# Shaping an antibody against a DUF6668 protein

A lone tryptophan stands out in this binding site, among helices rich in leucine and arginine and a short loop. The target is a DUF6668 family protein from Actinomycetes, possibly a single domain of it.

Target sequence: MPQPSYGLPVAAASMAPHGGWLWLGCHGGAGVSSLAHAVPGGLDAERLWPAPGAFRHPVVLVCRSHAAGLTAAQTAARQWASGAVPGADLLGLVVVADAPGALPRPLKDLLQLIRGGFPRTWLAPWVDAWRLGEPPAAHLPRQLQPLRRELAHLTGRQHG

Starting antibody Fv: VH: EVQLVESGGGLVQPGGSLRLSCAASGFTIRSYVIHWVRQAPGKGLEWVAKIVEKLEITYYADSVKGRFTISADTSKNTAYLQMNSLRAEDTAVYYCSRELSLDDEQVSDYWGQGTLVTVSS VL: DIQMTQSPSSLSASVGDRVTITCRASQDIYIYVAWYQQKPGKAPKLLIYSSDRLQSGVPSRFSGSRSGTDFTLTISSLQPEDFATYYCQQVYEGLEWTFGQGTKVEIK

Co-folded model of the target and the binder:
């Protein structure tokens, strides 16, 4: 299978369904570790799209809220929207805050456009506890409650 | 100051083609998500397509995939809906709309007045 | 695909009446519902987003609520200018917009 000419590469071999989803970082340092601890049930795809096969794998893309991160997410959205990565069933994008405080206006404007390229977009706010190494599952931000609820249905898990 | 003006509607036979235009003023279409929404006579609103011009991304409702193409010309600040293989069920007033993001929800309060497409034998 | 089932399809009410319109989602969409008002020959106007938040400039007699997958638009005291058709919209799945079938409110 030829690799895409741009954006994230595709894995060499197809994989069997595992009952959950794939976390796909759009770039290095996107925040997958913190999300995986806060919302268990996914596998880290190590920035590779799933290969085509008998199954389309649920994917959640992850990026940081800075310009390079949002640009990487834009590139990944274009790959998926063009049909270049048919092994993926894209569920949405999680944008992980890279700093405390509100986004500067140019980044807010870019994020608004990027949302149009994804089925869902979730904002994970800055959480000081995650920077300090505290367990992320103990303090799930309200902005991620819809993500956790939707993903729980895929794994058959219930709240509680 | 934000305005959207649709044009290009009319009477067409089944199997025919039309191109609708959405001329924008007061903003640059490249910087926003643009939608087409249609409303059949006496019926409700039905989403048709969207374009994120800056990202080069388009999406379509299943009912129009393969027949309709949304596009934009940034130099004319105009979006288009090319409608091919028209059917009677495509008869509707067609609105273009600029997306508005409120609390990260994609809604709109920026609509044109619509253009009527009638597909009739 | 998310379906939005709106009821009733039409109703008649008098000025001053409390009016309630319901929209049911085919799956869990959390709070992500918007409500629009459309007058004849006009484009829709946004009333409510996030199921219960009023858009700027919308009178306080309009309110929204959610119970599970059931969403409700309420007009606490119907006014003559509220004669219109009302639509719910799911805004959970962002690739496309999905509207309810509409509710026509006629003033006696």

All structures and binding changes here are computed predictions, with no experimental observation behind them. Antibody residues carry a VH or VL label and are numbered sequentially along each chain; unlabelled residues are the target's. Each round modifies the baseline, the best design so far.

## Round 1: What do VH R30Y and VH L55Y do?

Prediction: The pair ranks far lower. In CDR-H2, VH Leu55 touches Gln74 and hydrogen-bonds to Arg78 through its backbone. Tyrosine extends to Leu110, Leu113 and Ile114 but loses that bond, and its hydroxyl may suit this greasy patch poorly. VH position 30 only grazes Leu113 either way.

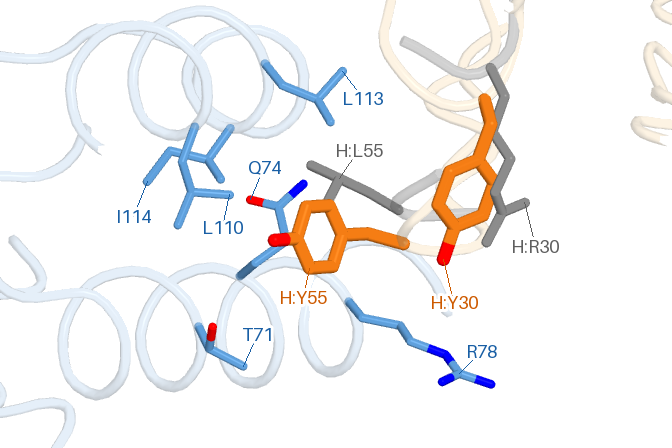
VH L55Y and R30Y near Gln74, Arg78 and Leu113, with old side chains gray, new ones orange and target residues blue. Throughout, dashed lines are the polar contacts of just the one model drawn; some don't hold up in repeat predictions, and the text doesn't count them.

## Round 2: How does VH R30Y fare with VL G94P?

Prediction: The effect is strongly negative. VL Gly94, in CDR-L3, makes a backbone hydrogen bond with Pro119. Proline rests against that residue but has no amide hydrogen to donate, a plausible cost. VH Tyr30 remains peripheral.

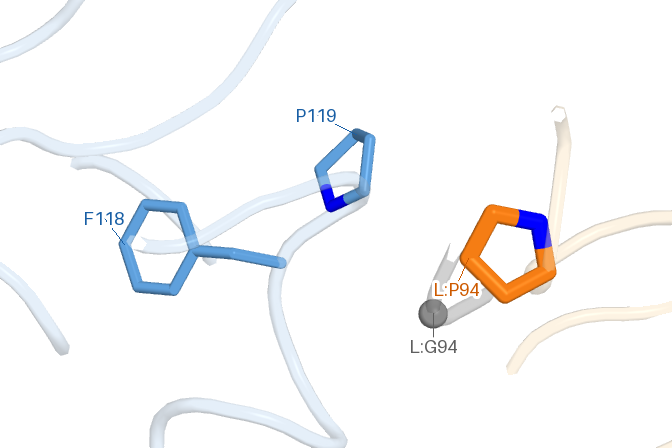
VL G94P beside Phe118 and Pro119.

## Round 3: What happens with VL Y30F alone?

Prediction: It ranks higher and becomes the baseline. This CDR-L1 ring shifts from Arg149 to Glu150 and His153. VL Tyr32 gains a hydrogen bond to Glu150 as VL Tyr92 loses one, and VL Asp28 trades its Arg149 salt bridge for contact with His153. Shedding the hydroxyl seemingly lets the ring settle better along the helix.

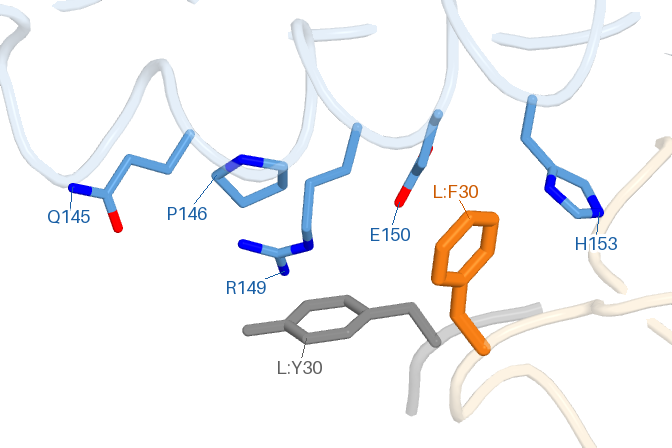
VL Y30F with Arg149, Glu150 and His153.

## Round 4: What about VH Q106D with VL Y32R?

Prediction: This variant ranks far lower, with no reliable binding pose. In the baseline, VL Tyr32 lies against Arg120 and Glu150 and hydrogen-bonds to both. Arginine there might repel Arg120. VH Gln106 only brushes Arg115, though its replacement could also contribute.

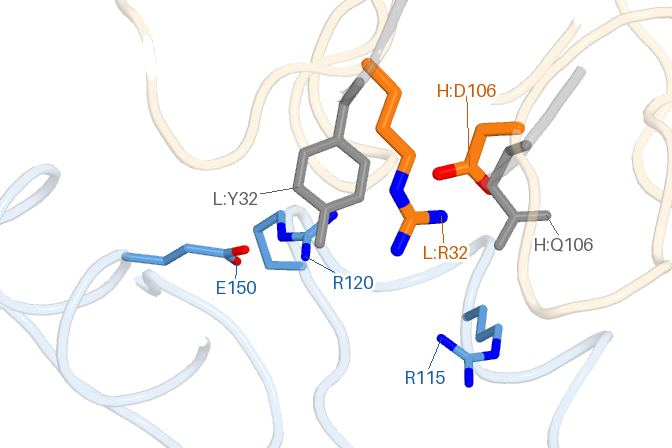
VL Y32R and VH Q106D overlaid on the earlier pose, near Arg115, Arg120 and Glu150.

## Round 5: Where do VH S31M and VH K50H lead?

Prediction: The effect is sharply negative, and the antibody's placement becomes uncertain. VH Lys50 donates a hydrogen bond to the Gly116 backbone, which the shorter histidine may not reach. VH Ser31 has little contact beyond a slight touch on Leu113.

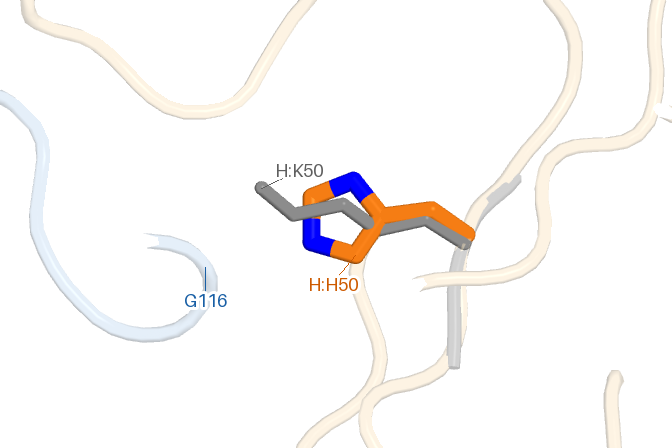
VH K50H overlaid on the earlier pose, beside Gly116.

## Round 6: How do VH V52I and VL Y92F compare with the baseline?

Prediction: They rank far lower, yielding no dependable complex. VH Val52 fits against Leu113 and Gly116, where an extra carbon could crowd the helix. VL Tyr92 lies on Arg120, Glu150 and Leu154. This round cannot separate the two changes.

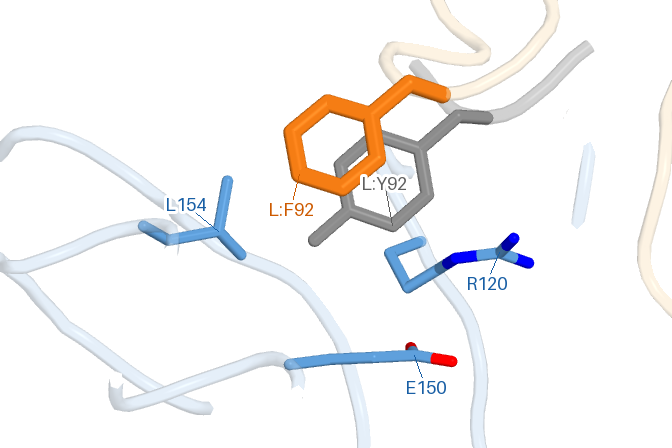
VL Y92F with Arg120, Glu150 and Leu154.

## Round 7: What comes of VH K54E and VH S101Y?

Prediction: The ranking is essentially unchanged, so the baseline stays. VH position 54 touches Leu113 with either charge. In CDR-H3, VH Tyr101 keeps serine's Gln112 contact and adds Arg115, without a net benefit.

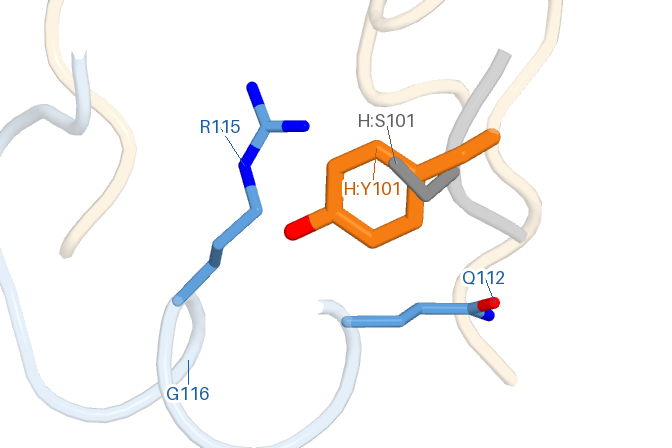
VH S101Y near Gln112, Arg115 and Gly116.

## Round 8: What is the effect of VH R30S with VH I57T?

Prediction: It is negative. VH Ile57 covers Ala77, Arg78 and Ala81, while the smaller, polar threonine keeps only Ala81. Nearby VH Tyr59 also slips off Trp80 and Ala81. Thinner packing is the likelier cause, since VH position 30 stays marginal.

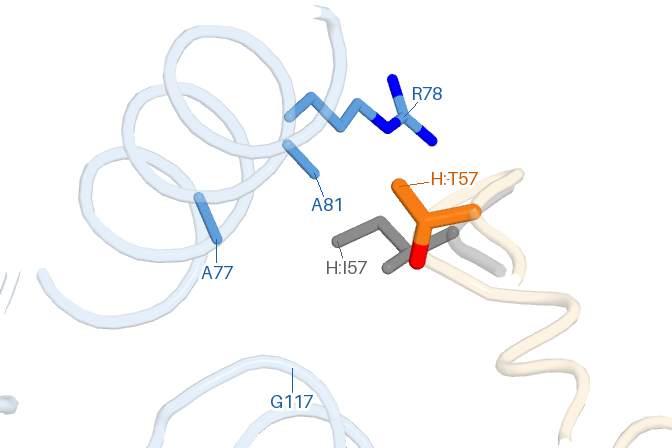
VH I57T against Ala77, Arg78 and Ala81.

## Round 9: How do VH L55F and VL E93D perform?

Prediction: The pair ranks higher, and both changes carry forward. VH Phe55 gives up leucine's backbone bond to Arg78, keeps Gln74 and Ile114, and adds Leu110 and Leu113. Tyrosine reaches the same residues in round 1, so a purely nonpolar ring may fit better, though the partner changes differ. VL position 93 just skims Pro119 in both forms.

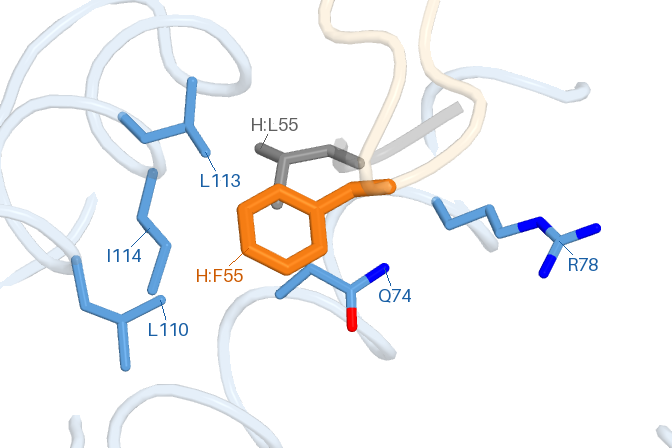
VH L55F among Gln74, Leu110, Leu113 and Ile114.

## Round 10: What follows from VL F30W and VL G94Y?

Prediction: The design ranks far lower. VL Phe30 now spans Arg149, Glu150 and His153, and tryptophan loses His153. VL Tyr94 retains the Pro119 backbone bond and adds packing on Arg115 and Pro119. The contacts explain little of so large a drop; bulk or loop strain may matter.

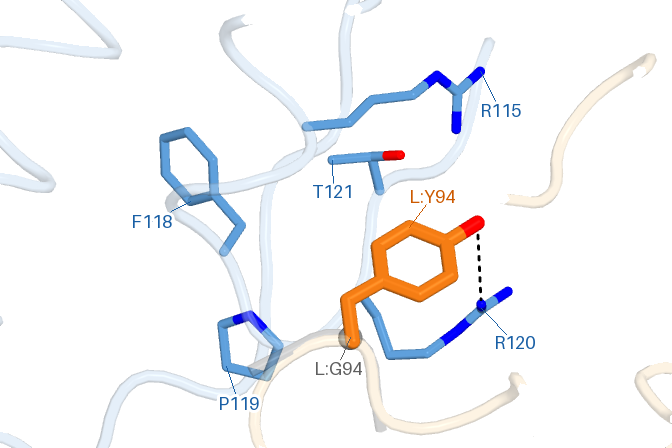
VL G94Y near Arg115, Phe118 and Pro119.

## Round 11: What does VH I57Q do by itself?

Prediction: Its effect is strongly negative. Isoleucine sits against Ala77, Arg78 and Gly117, which glutamine hardly touches. VH Glu56 loses its Arg78 salt bridge, and VH Tyr59 loses both Trp80 and its hydrogen bond to the Gly117 backbone. Together with round 8, this suggests that a branched hydrophobic side chain here steadies its neighbours.

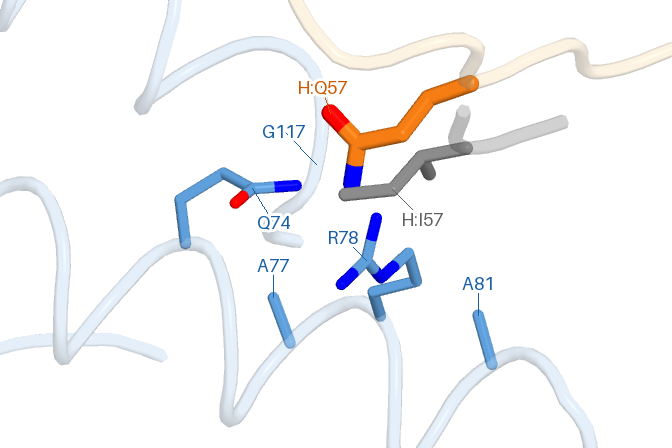
VH I57Q near Ala77, Arg78 and Gly117.

## Round 12: How does VH Y32N combine with VL G94P?

Prediction: The combination ranks far lower. As in round 2, proline removes the backbone bond to Pro119, and this time VL Tyr92 leaves Glu150. VH position 32 merely grazes Leu113 before and after, making proline the main suspect.

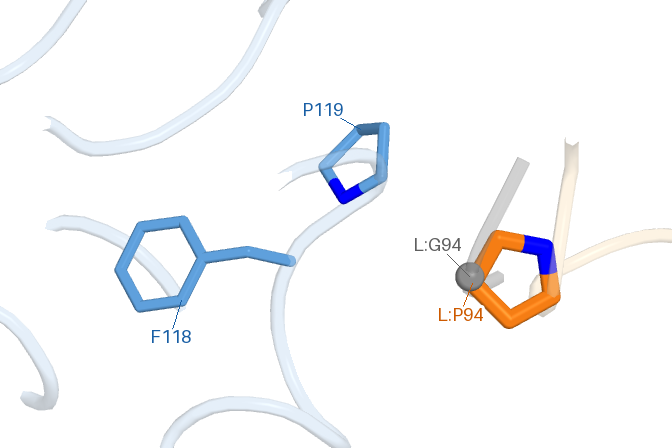
VL G94P next to Phe118 and Pro119.

## Round 13: What happens with VH E56D and VL D93E?

Prediction: The effect is about neutral, and neither is kept. The shorter VH Asp56 drops the Arg78 salt bridge, which may therefore be dispensable. Restored VL Glu93 only brushes Pro119 and Leu154, hinting that VH Phe55 drives the gain in round 9.

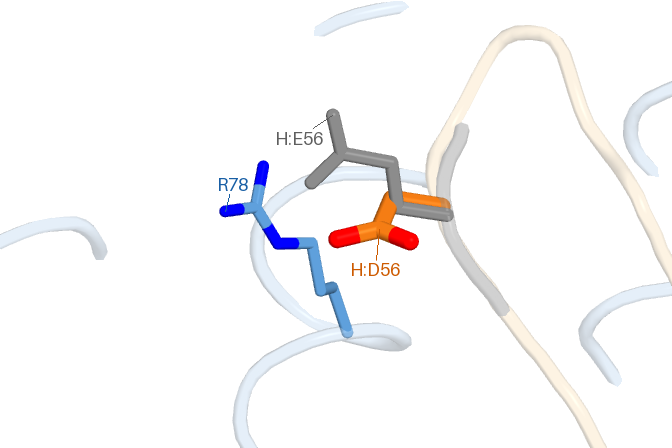
VH E56D beside Arg78.

## Round 14: What about VL F30Y plus VL L95G?

Prediction: The variant ranks far lower. VL Tyr30 retreats to Arg149 alone, reversing round 3. VL Leu95 nestles against Trp80, Phe118 and Pro119, and glycine leaves that hydrophobic patch almost bare. Both losses probably count.

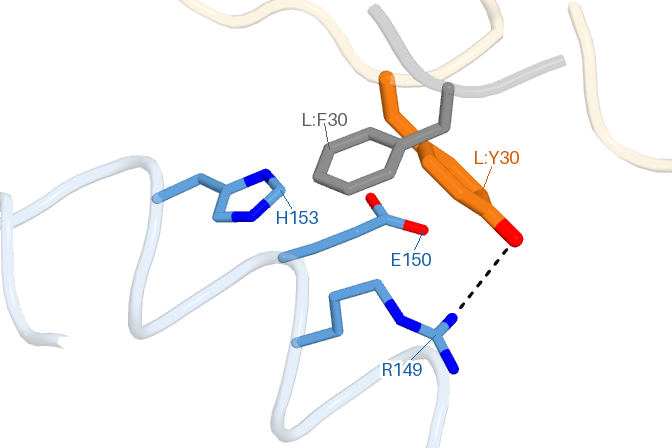
VL F30Y with Arg149, Glu150 and His153.

## Round 15: Where do VH L100I and VL Y92F land?

Prediction: They rank higher and join the baseline. VL Phe92 keeps tyrosine's backbone bond to Arg120 and its packing on Arg120, Glu150 and Leu154, and adds His153. VH Ile100 grazes Gln112 where leucine has no stable contact, and VH Ser101 gains a backbone bond to Gln112. Either change could be responsible. The result casts suspicion on VH V52I in round 6, although the baseline differs.

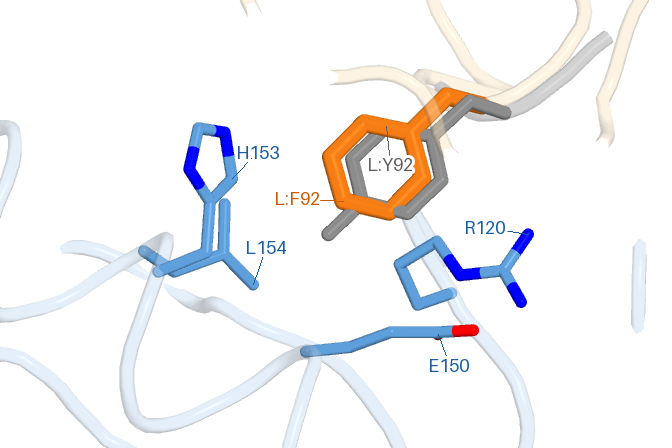
VL Y92F among Arg120, Glu150, His153 and Leu154.

## Round 16: What do VH D104R and VL L95E do?

Prediction: The effect is heavily negative, with no trustworthy pose. VH Asp104 forms a salt bridge with Arg115, so arginine would pit like charges against each other. Glutamate in place of VL Leu95 would bring charge to Trp80, Phe118 and Pro119. Either could disrupt the interface.

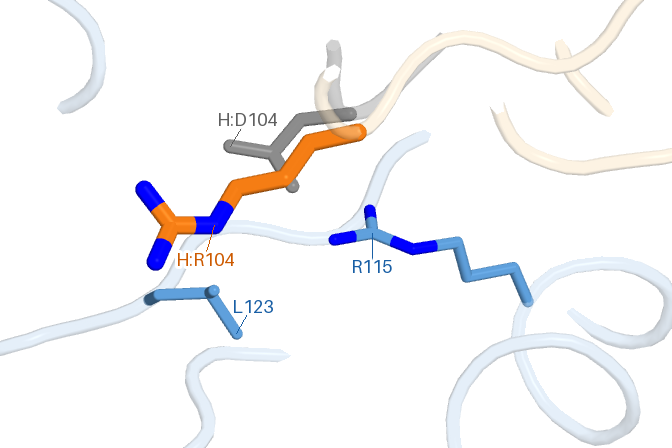
VH D104R overlaid on the earlier pose, near Arg115 and Leu123.

## What the target wants

The best design comes from round 15 and carries VH L55F and L100I with VL Y30F, Y92F and E93D. It ranks far higher than the start, with a confidently modelled interface.

Final sequence: VH: EVQLVESGGGLVQPGGSLRLSCAASGFTIRSYVIHWVRQAPGKGLEWVAKIVEKFEITYYADSVKGRFTISADTSKNTAYLQMNSLRAEDTAVYYCSREISLDDEQVSDYWGQGTLVTVSS VL: DIQMTQSPSSLSASVGDRVTITCRASQDIFIYVAWYQQKPGKAPKLLIYSSDRLQSGVPSRFSGSRSGTDFTLTISSLQPEDFATYYCQQVFDGLEWTFGQGTKVEIK

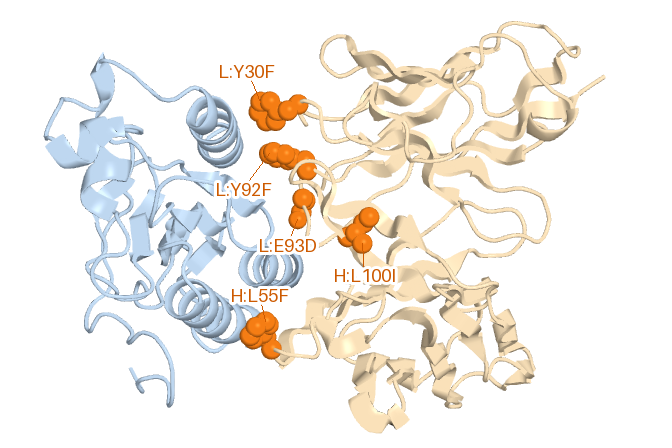
The final complex, with the target pale blue, the antibody pale orange and changed side chains as orange spheres.

The predictions favor nonpolar rings at VL 30 and VL 92 along the Glu150 and His153 helix, and at VH 55 against Leu110, Leu113 and Ile114. They also favor keeping VH Ile57 on Ala77 and Arg78, and VL Leu95 on Trp80 and Phe118. Single changes support VL Phe30 and VH Ile57; the rest is inferred from pairs.

The polar anchors to preserve appear to be VH Lys50 and VH Tyr59 on the Gly116 and Gly117 backbone, VH Asp104 on Arg115, VL Tyr32 on Arg120 and Glu150, and VL Gly94 on Pro119. The predictions argue against polar replacements on the hydrophobic patches, positive charge facing Arg115 or Arg120, extra bulk at VH 52, and proline or tyrosine at VL 94.